The target is a nucleotidyltransferase domain-containing protein from the DPANN group.

Target sequence: MVQKTAQIKNLELATKFKKKIGKSIDLDRFILFGSRAGSGFRQDSDFDLLIISKDFEKIPWYKRAGRFYLMWDEDYPLEILCYTPEEIERRKGKVGIISEAMQKGVEI

Starting minibinder sequence: ESFIERIIRELAKIVKSPRQARKLVQFIRHLSRTAKKIREEFARESGGSDDEEAEEEIKDALESLANEFKIFIRKENAEENQ

Folding the sequences together gives this model.
């Protein structure tokens, strides 16, 4: 019961953040992955987010996430991955963090 | 003092609240991960011989990111004065 309550909080925090950033970009997909998408996380575990938007197409990769880090008001470590739908499609079938996020993550 | 350390010191000077300090901590991790990814990309392309070129690109990226943080904090501070 306590683990399920903590998992619900993770989903609520991720959903709140999705709504906040969705005011500034057109989201194609938003995925919570890593340990906080499941039950094996600690209080100091990262929130791992995969944000997919066509709006990133003309933005250098290192400039995509900055403002989103600034919009995060929670006291948990955060890691954000930002890709276009086309970039995700090209990575389809490849081993790595993107494949793991797409297969095992929770879409919000 | 390294380049990224100088940037971090400059950003810390404009932070005025614990909330802003927490944002800076997250942003420092983003700066560090960005620098690491740029170095990895150059190492893969050149076989590890382009350190100077990688460092120039890191400098430009980190300055751009630092400016983003400064603009955000300055805007936040101005709104608190109203």
């Amino acid at each position: 019961m306590v683990q399920k309550t903590a998992q619900i909080k993770n989903l609520e925090l991720a959903t709140k953040f999705k709504k906040k950033i969705g005011k500034s970009i057109d989201l194609d997909r938003f995925i919570l992955f890593g340990s906080r998408a499941g039950s094996g996380f600690r209080q100091d575990s990262d929130f791992d987010l995969l944000i997919i938007s066509k709006d990133f197409e003309k933005i250098p990769w290192y400039k995509r996430a900055g403002r989103f880090y600034l919009m995060w008001d929670e006291d948990y470590p955060l890691e954000i991955l930002c890709y276009t739908p086309e970039e995700i499609e090209r990575r389809k079938g490849k081993v790595g963090i993107i494949s793991e996020a797409m297969q095992k993550g929770v879409e919000i | 003092e390294s380049f990224i350390e100088r940037i971090i010191r400059e950003l810390a000077k404009i932070v005025k609240s614990p909330r802003q300090a927490r944002k800076l901590v997250q942003f420092i991790r983003h700066l560090s991960r960005t620098a690491k990814k740029i170095r990895e990309e150059f190492a893969r392309e050149s076989g590890g011989s382009d350190d100077e070129e990688a460092e120039e690109e890191i400098k430009d990226a980190l300055e751009s990111l630092a400016n983003e943080f400064k603009i955000f904090i300055r805007k936040e501070n101005a709104e608190e004065n109203q």

All structures and binding effects described here are computed, not measured.

## Variant 1: Arg29Lys + Lys37Glu

In the starting binder, our first working design, Arg29 forms a salt bridge with target Asp46, and Lys37 rests against target Trp61. Swapping in Arg29Lys + Lys37Glu is predicted to weaken binding. Glu37 still meets the tryptophan, but Lys29 only grazes target Pro77. The lost salt bridge may be the cost, and the pair is dropped.

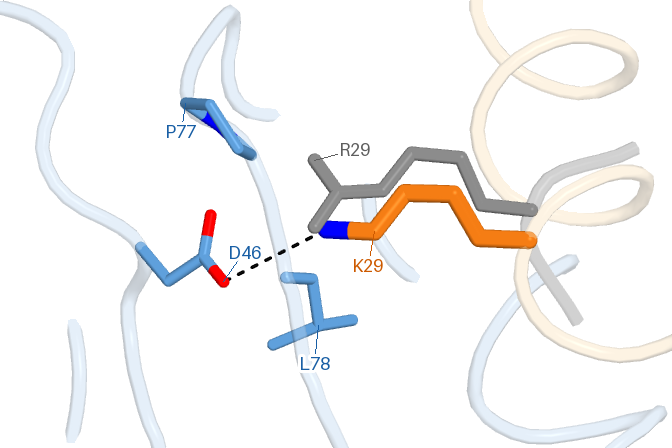
Arg29Lys near target Asp46, Pro77 and Leu78, with the old side chain gray, the new one orange and target residues blue. Here and below, any dashes link polar atoms that lie close in one sampled model; the text follows the consensus of the predictions, so the two can differ.

## Variant 2: Arg19His + Ile38Tyr + Phe72Lys

Binder Arg19 pairs with target Asp73, while Ile38 and Phe72 contact target Trp61 and Leu70, respectively. The prediction is a large impairment. Tyr38 adds target Tyr62 and Lys72 keeps the leucine contact, but His19 loses the salt bridge and binder Lys23 loses a backbone hydrogen bond. These polar losses may outweigh the added packing.

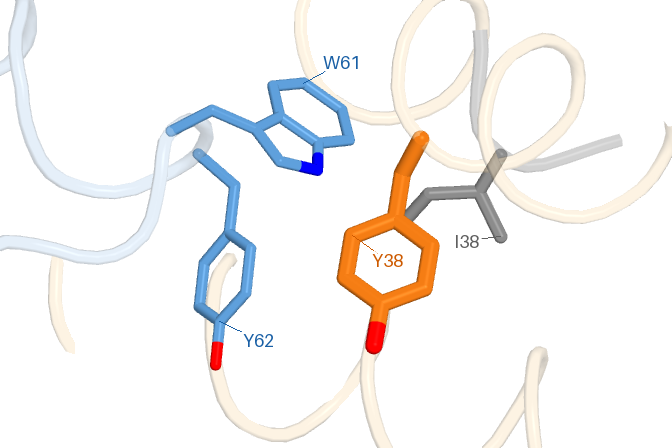
Ile38Tyr beside target Trp61 and Tyr62.

## Variant 3: Arg19Lys + Arg22Pro + Arg33Ser

Arg19 pairs with target Asp73, Arg22 touches target Asp75, and Arg33 hydrogen-bonds to target Tyr69 and the Leu78 backbone. Our calculations indicate that replacing all three disfavors complex formation. Lys19 and Ser33 hold no lasting contact, and Pro22 hardly reaches the target. Lysine's charge alone seems insufficient at position 19, and proline may also strain the helix.

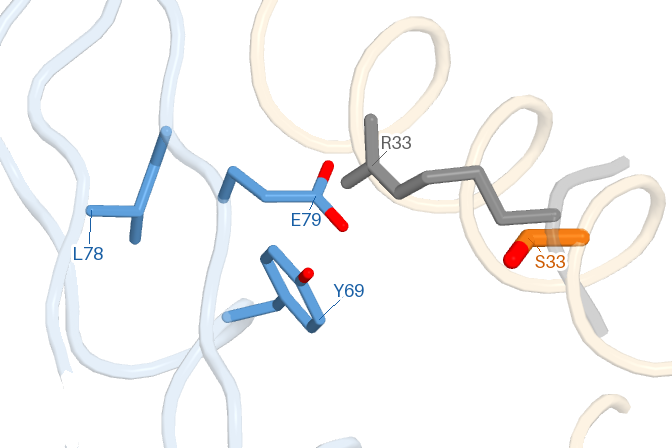
Arg33Ser beside target Tyr69, Leu78 and Glu79.

## Variant 4: Arg19Phe + Ser64Ala

Here Arg19, the partner of target Asp73, changes along with Ser64, which brushes target Lys63. According to the prediction, this variant binds far worse than the working design. Ala64 settles against the lysine, but Phe19 makes no stable contact, and binder Gln26 and Thr34 lose interactions. A phenyl ring cannot form a salt bridge, which probably contributes.

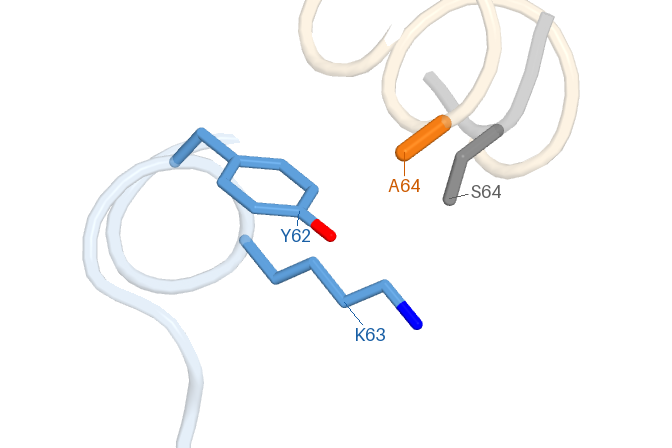
Ser64Ala beside target Tyr62 and Lys63.

## Variant 5: Thr34Val + Ala61Arg

Binder Thr34, on helix 2, lies against target Trp61 and Tyr62; binder Ala61, on helix 3, meets the same tyrosine. If both mutations are made, the binder is expected to bind better. Both positions keep their partners, and binder Leu65 now reaches the tyrosine too. Trading threonine's hydroxyl for a methyl may suit this aromatic patch, though neither mutation is tested alone. Both enter the working design.

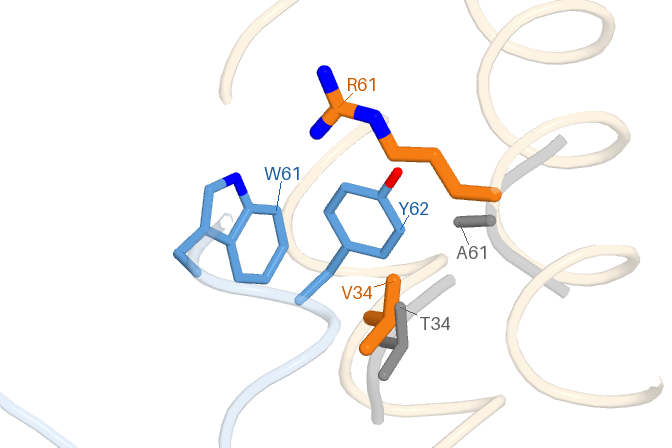
Thr34Val + Ala61Arg beside target Trp61 and Tyr62.

## Variant 6: Gln26Asn + Ser49Pro

Gln26 hydrogen-bonds to the target backbone at Tyr76 and Leu78 and touches Pro77, while Ser49 sits in a binder loop off the interface. Swapping in this pair yields a stronger predicted binder. The shorter Asn26 keeps those interactions and adds packing against target Tyr69 and Leu78, suggesting a snugger fit. Pro49 makes no contact but might stiffen its loop. Both are carried forward.

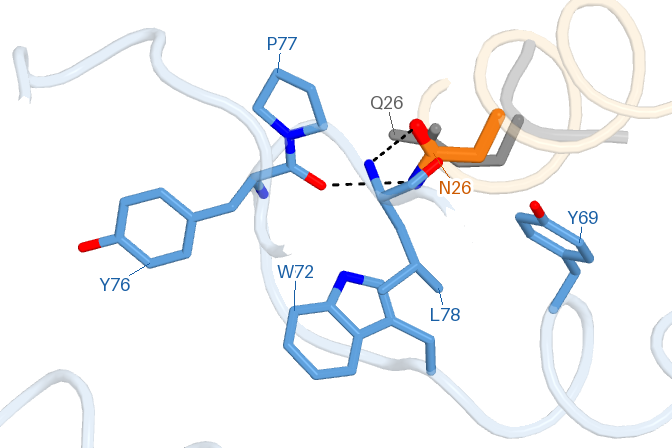
Gln26Asn among target Tyr69, Trp72, Tyr76, Pro77 and Leu78.

## Variant 7: Arg22Tyr + Arg29Asn + Arg61Tyr

In the working design, Arg22 and Arg29 form salt bridges with target Asp75 and Asp46, and Arg61 hydrogen-bonds to target Tyr62. The computed result is a large impairment. Both new tyrosines find packing partners, but Asn29 disengages and both salt bridges vanish. Aromatic contact seems a poor substitute for charge pairing here.

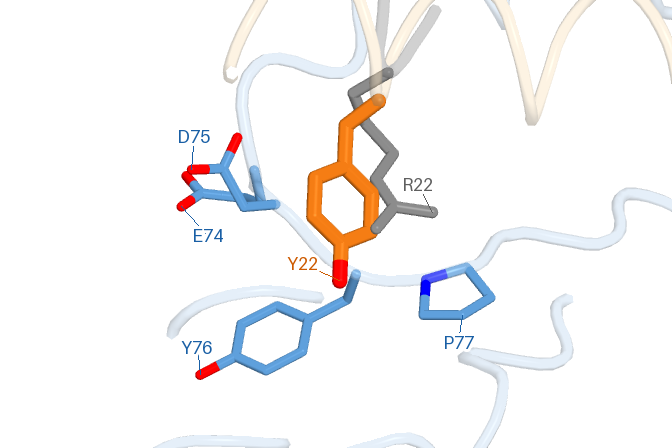
Arg22Tyr beside target Glu74, Asp75, Tyr76 and Pro77.

## Variant 8: Lys23Arg + His30Ile

Lys23 bonds to the target's Leu70 backbone and Asp73 side chain, and binder His30 leans on target Tyr69. Our calculations indicate that these mutations strongly disfavor complex formation. No reliable bound arrangement emerges, so contacts cannot explain the result.

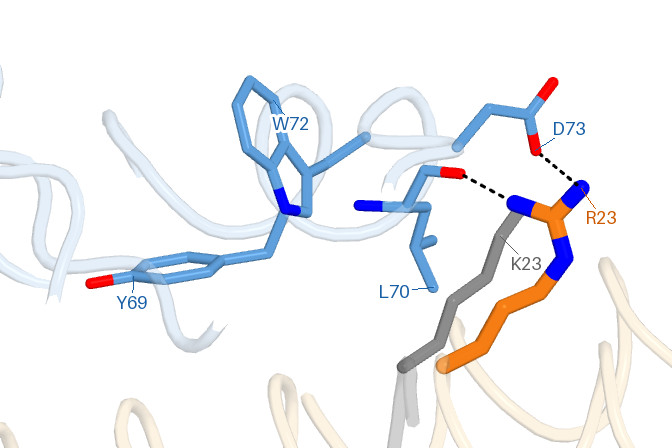
Lys23Arg with target Tyr69, Leu70, Trp72 and Asp73.

## Variant 9: Arg22Gln + Asn26His + Phe69Tyr

Arg22 pairs with target Asp75, Asn26 grips the target backbone, and Phe69 covers target Leu70. The variant is predicted to bind far worse than the working design. Gln22 hydrogen-bonds to the aspartate and binder Tyr69 stays on the leucine, but His26 loses the backbone hydrogen bonds. Its ring probably cannot reproduce the amide's geometry.

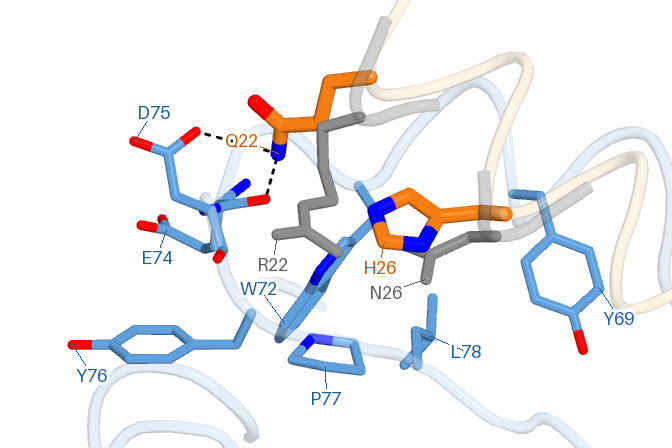
Asn26His + Arg22Gln near target Tyr69, Asp75, Tyr76, Pro77 and Leu78.

## Variant 10: Arg22Glu + Arg29Glu + Leu65Thr

The two arginines pair with target Asp75 and Asp46, and Leu65 sits against target Tyr62. With these mutations, the binder is expected to bind much worse. Glu22 puts negative charge beside target Asp75, Glu29 loses contact, and Thr65 exchanges packing for a backbone hydrogen bond. Charge reversal against an acidic surface is a likely cause.

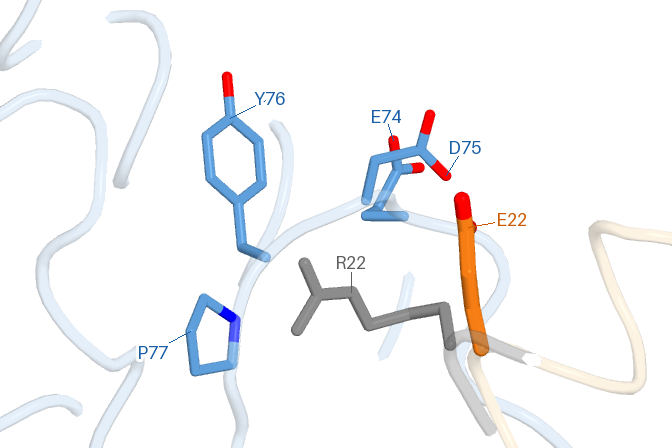
Arg22Glu beside target Glu74, Asp75, Tyr76 and Pro77.

## Variant 11: Lys37Arg + Arg61Trp + Glu68Ile

Lys37 contacts target Trp61, Arg61 hydrogen-bonds to target Tyr62, and Glu68 skims target Gly66, Arg67 and Leu70. Swapping in this trio leaves a much weaker predicted binder. Arg37 approaches the like-charged target Arg91, the new tryptophan makes no hydrogen bond, and binder Leu65 slips off the tyrosine. Repulsion and disturbed packing may both contribute.

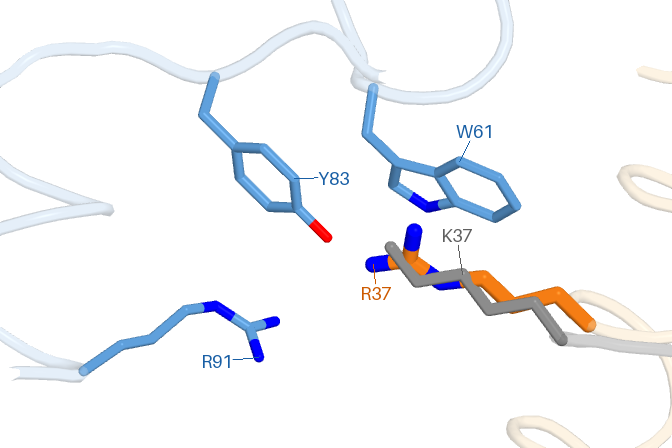
Lys37Arg near target Trp61, Tyr83 and Arg91.

## Variant 12: His30Leu + Lys37Met

His30 lies against target Tyr69, and Lys37 against target Trp61. The prediction is a probable wash, so the working design stands. Both replacements keep these contacts, and Leu30 adds target Ala65. The two positions seem to supply mainly packing, which nonpolar side chains can also provide.

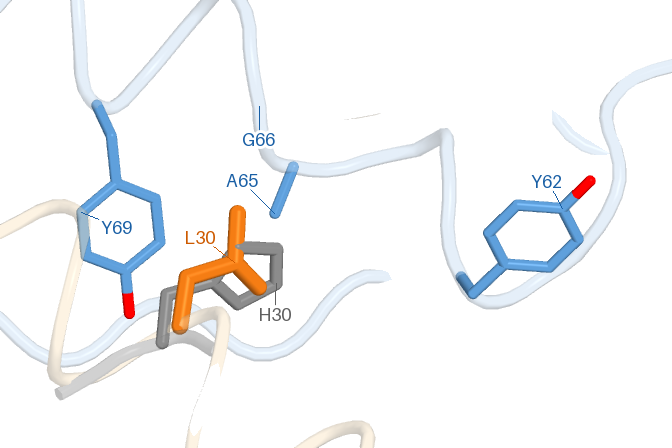
His30Leu among target Tyr62, Ala65, Gly66 and Tyr69.

## Variant 13: Lys23Arg + Arg33Ile + Arg61Asn

Lys23 engages target Leu70 and Asp73; Arg33 bonds to target Tyr69, Leu78 and Glu79; and Arg61 bonds to target Tyr62. The calculations strongly disfavor this variant's complex, and give no trustworthy structure to inspect. Variant 8 shares both Lys23Arg and this result, which casts suspicion on the bulkier arginine without isolating it.

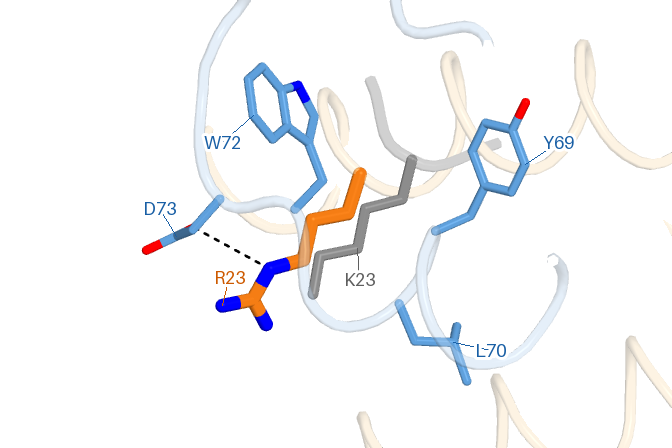
Lys23Arg near target Tyr69, Leu70, Trp72 and Asp73.

## Variant 14: Asn26Ala + Lys37Pro

Asn26 hydrogen-bonds to the backbone of target Tyr76 and Leu78, while Lys37 rests on target Trp61. According to the prediction, this variant binds far worse than the working design. Ala26 retains only a contact with target Tyr69, again pointing to the amide's value. Pro37 still touches the tryptophan but may distort helix 2.

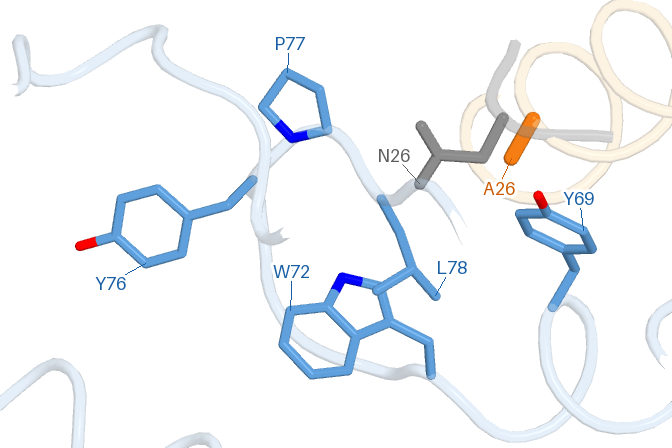
Asn26Ala among target Tyr69, Trp72, Tyr76, Pro77 and Leu78.

## Variant 15: Arg22Gln + Phe72Tyr

Arg22 pairs with target Asp75, and Phe72 contacts target Leu70. If both are mutated, the binder is expected to bind about equally well, and neither change is kept. Gln22 touches the aspartate without a salt bridge, while Tyr72 adds a hydrogen bond to the leucine's backbone. Either the bridge is dispensable or the new bond offsets its loss.

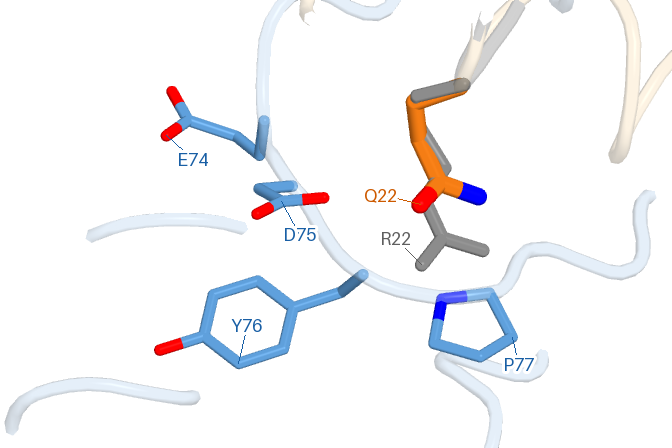
Arg22Gln beside target Glu74, Asp75, Tyr76 and Pro77.

## Variant 16: Arg33Asp + Arg61Met

Arg33 bonds to target Tyr69, Leu78 and Glu79, and Arg61 to target Tyr62. Swapping in this pair leaves predicted binding about the same, and the working design stands. Met61 preserves packing on its tyrosine, yet Asp33 gives up arginine's bonds and sits near the negative glutamate. The contacts do not explain this tolerance.

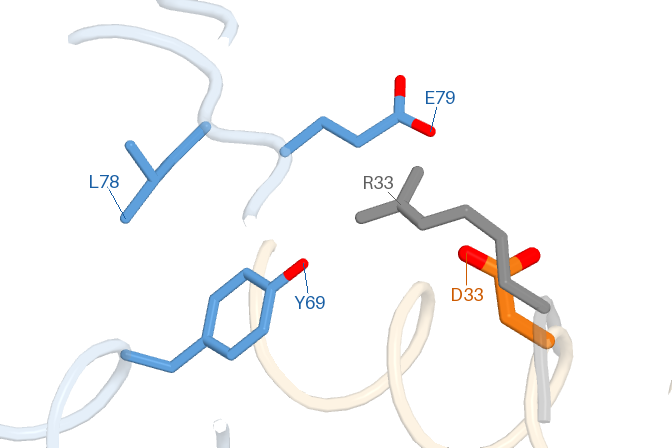
Arg33Asp beside target Tyr69, Leu78 and Glu79.

## Variant 17: Lys37Phe + Arg61Met + Leu65His

Lys37 touches target Trp61, while Arg61 and Leu65 share target Tyr62. The calculation points to a probable impairment. Phe37 and Met61 keep their packing partners, but His65 shifts to target Lys63. As in variants 10 and 11, losing leucine's packing against the tyrosine may matter.

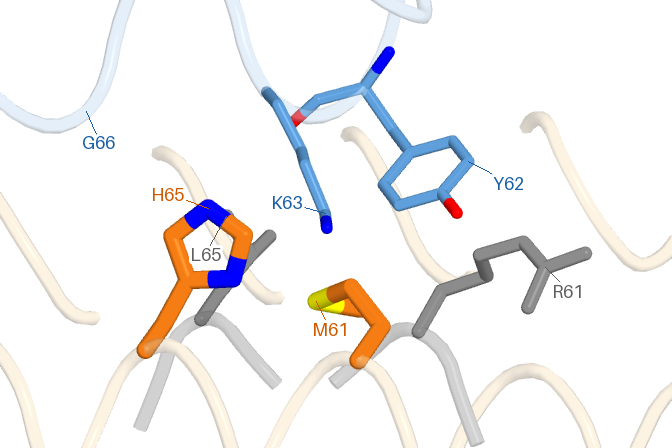
Leu65His + Arg61Met beside target Tyr62, Lys63 and Gly66.

## Variant 18: Leu11Met + Glu41Gln + Ser64Glu

Leu11 and Glu41 have no persistent target contact, and Ser64 only brushes target Lys63. Our calculations indicate that these mutations favor complex formation, and all three join the working design. Glu64 lies against target Tyr62 and hydrogen-bonds to it, Gln41 grazes target Trp61, and Met11 stays off the interface. The added tyrosine contact is a plausible reason, though the mutations' effects cannot be separated.

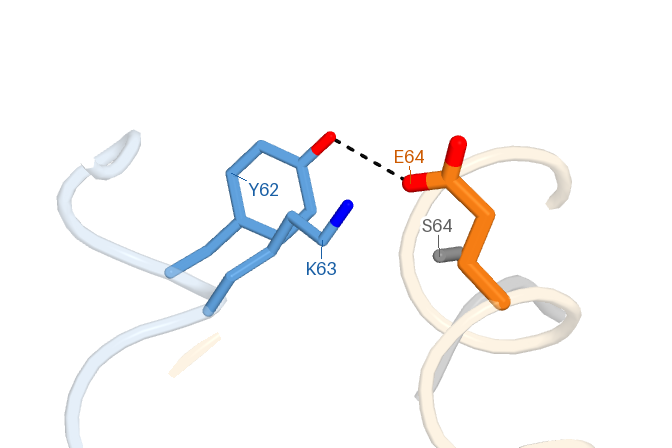
Ser64Glu beside target Tyr62 and Lys63.

## The final design

The best design carries Leu11Met + Gln26Asn + Thr34Val + Glu41Gln + Ser49Pro + Ala61Arg + Ser64Glu. It is predicted to bind far better than the start, with a confidently modelled interface.

Final sequence: ESFIERIIREMAKIVKSPRQARKLVNFIRHLSRVAKKIREQFARESGGPDDEEAEEEIKDRLEELANEFKIFIRKENAEENQ

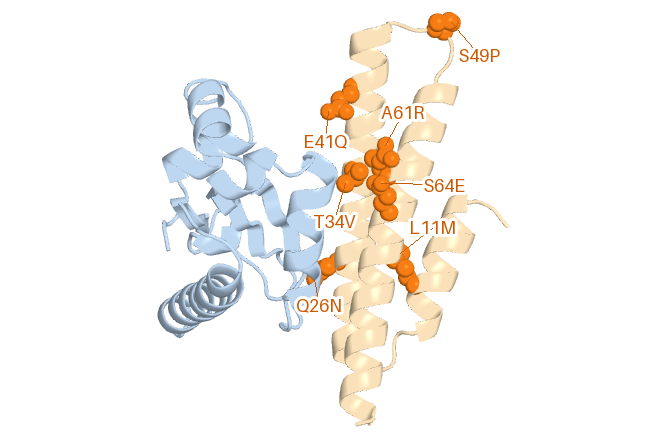
The final complex, with the target pale blue, the binder pale orange and the mutated side chains as orange spheres.

## What the predictions favor

Binder helices 2 and 3 carry the interface. Because every variant combines mutations, the preferences of single positions are inferences.

Facing target Asp73 and Asp46, the predictions favor the basic residues Arg19, Lys23 and Arg29. Every variant that alters one fares worse, even those exchanging lysine and arginine. At binder position 26, they favor an amide that hydrogen-bonds to the backbone of target Tyr76 and Leu78, with asparagine in the best design.

Around target Trp61 and Tyr62, they favor nonpolar packing from Val34, Ile38 and Leu65, flanked by the long polar side chains of Arg61 and Glu64. Aromatic residues at binder positions 69 and 72 cover target Leu70. Binder positions 22, 30, 33, 37, 61 and 72 each tolerate at least one replacement.

The predictions argue against prolines within helix 2, acidic residues at binder positions 22 and 29, and giving up the salt bridges at positions 19 and 29 or the backbone bonds at position 26 in return for extra packing elsewhere.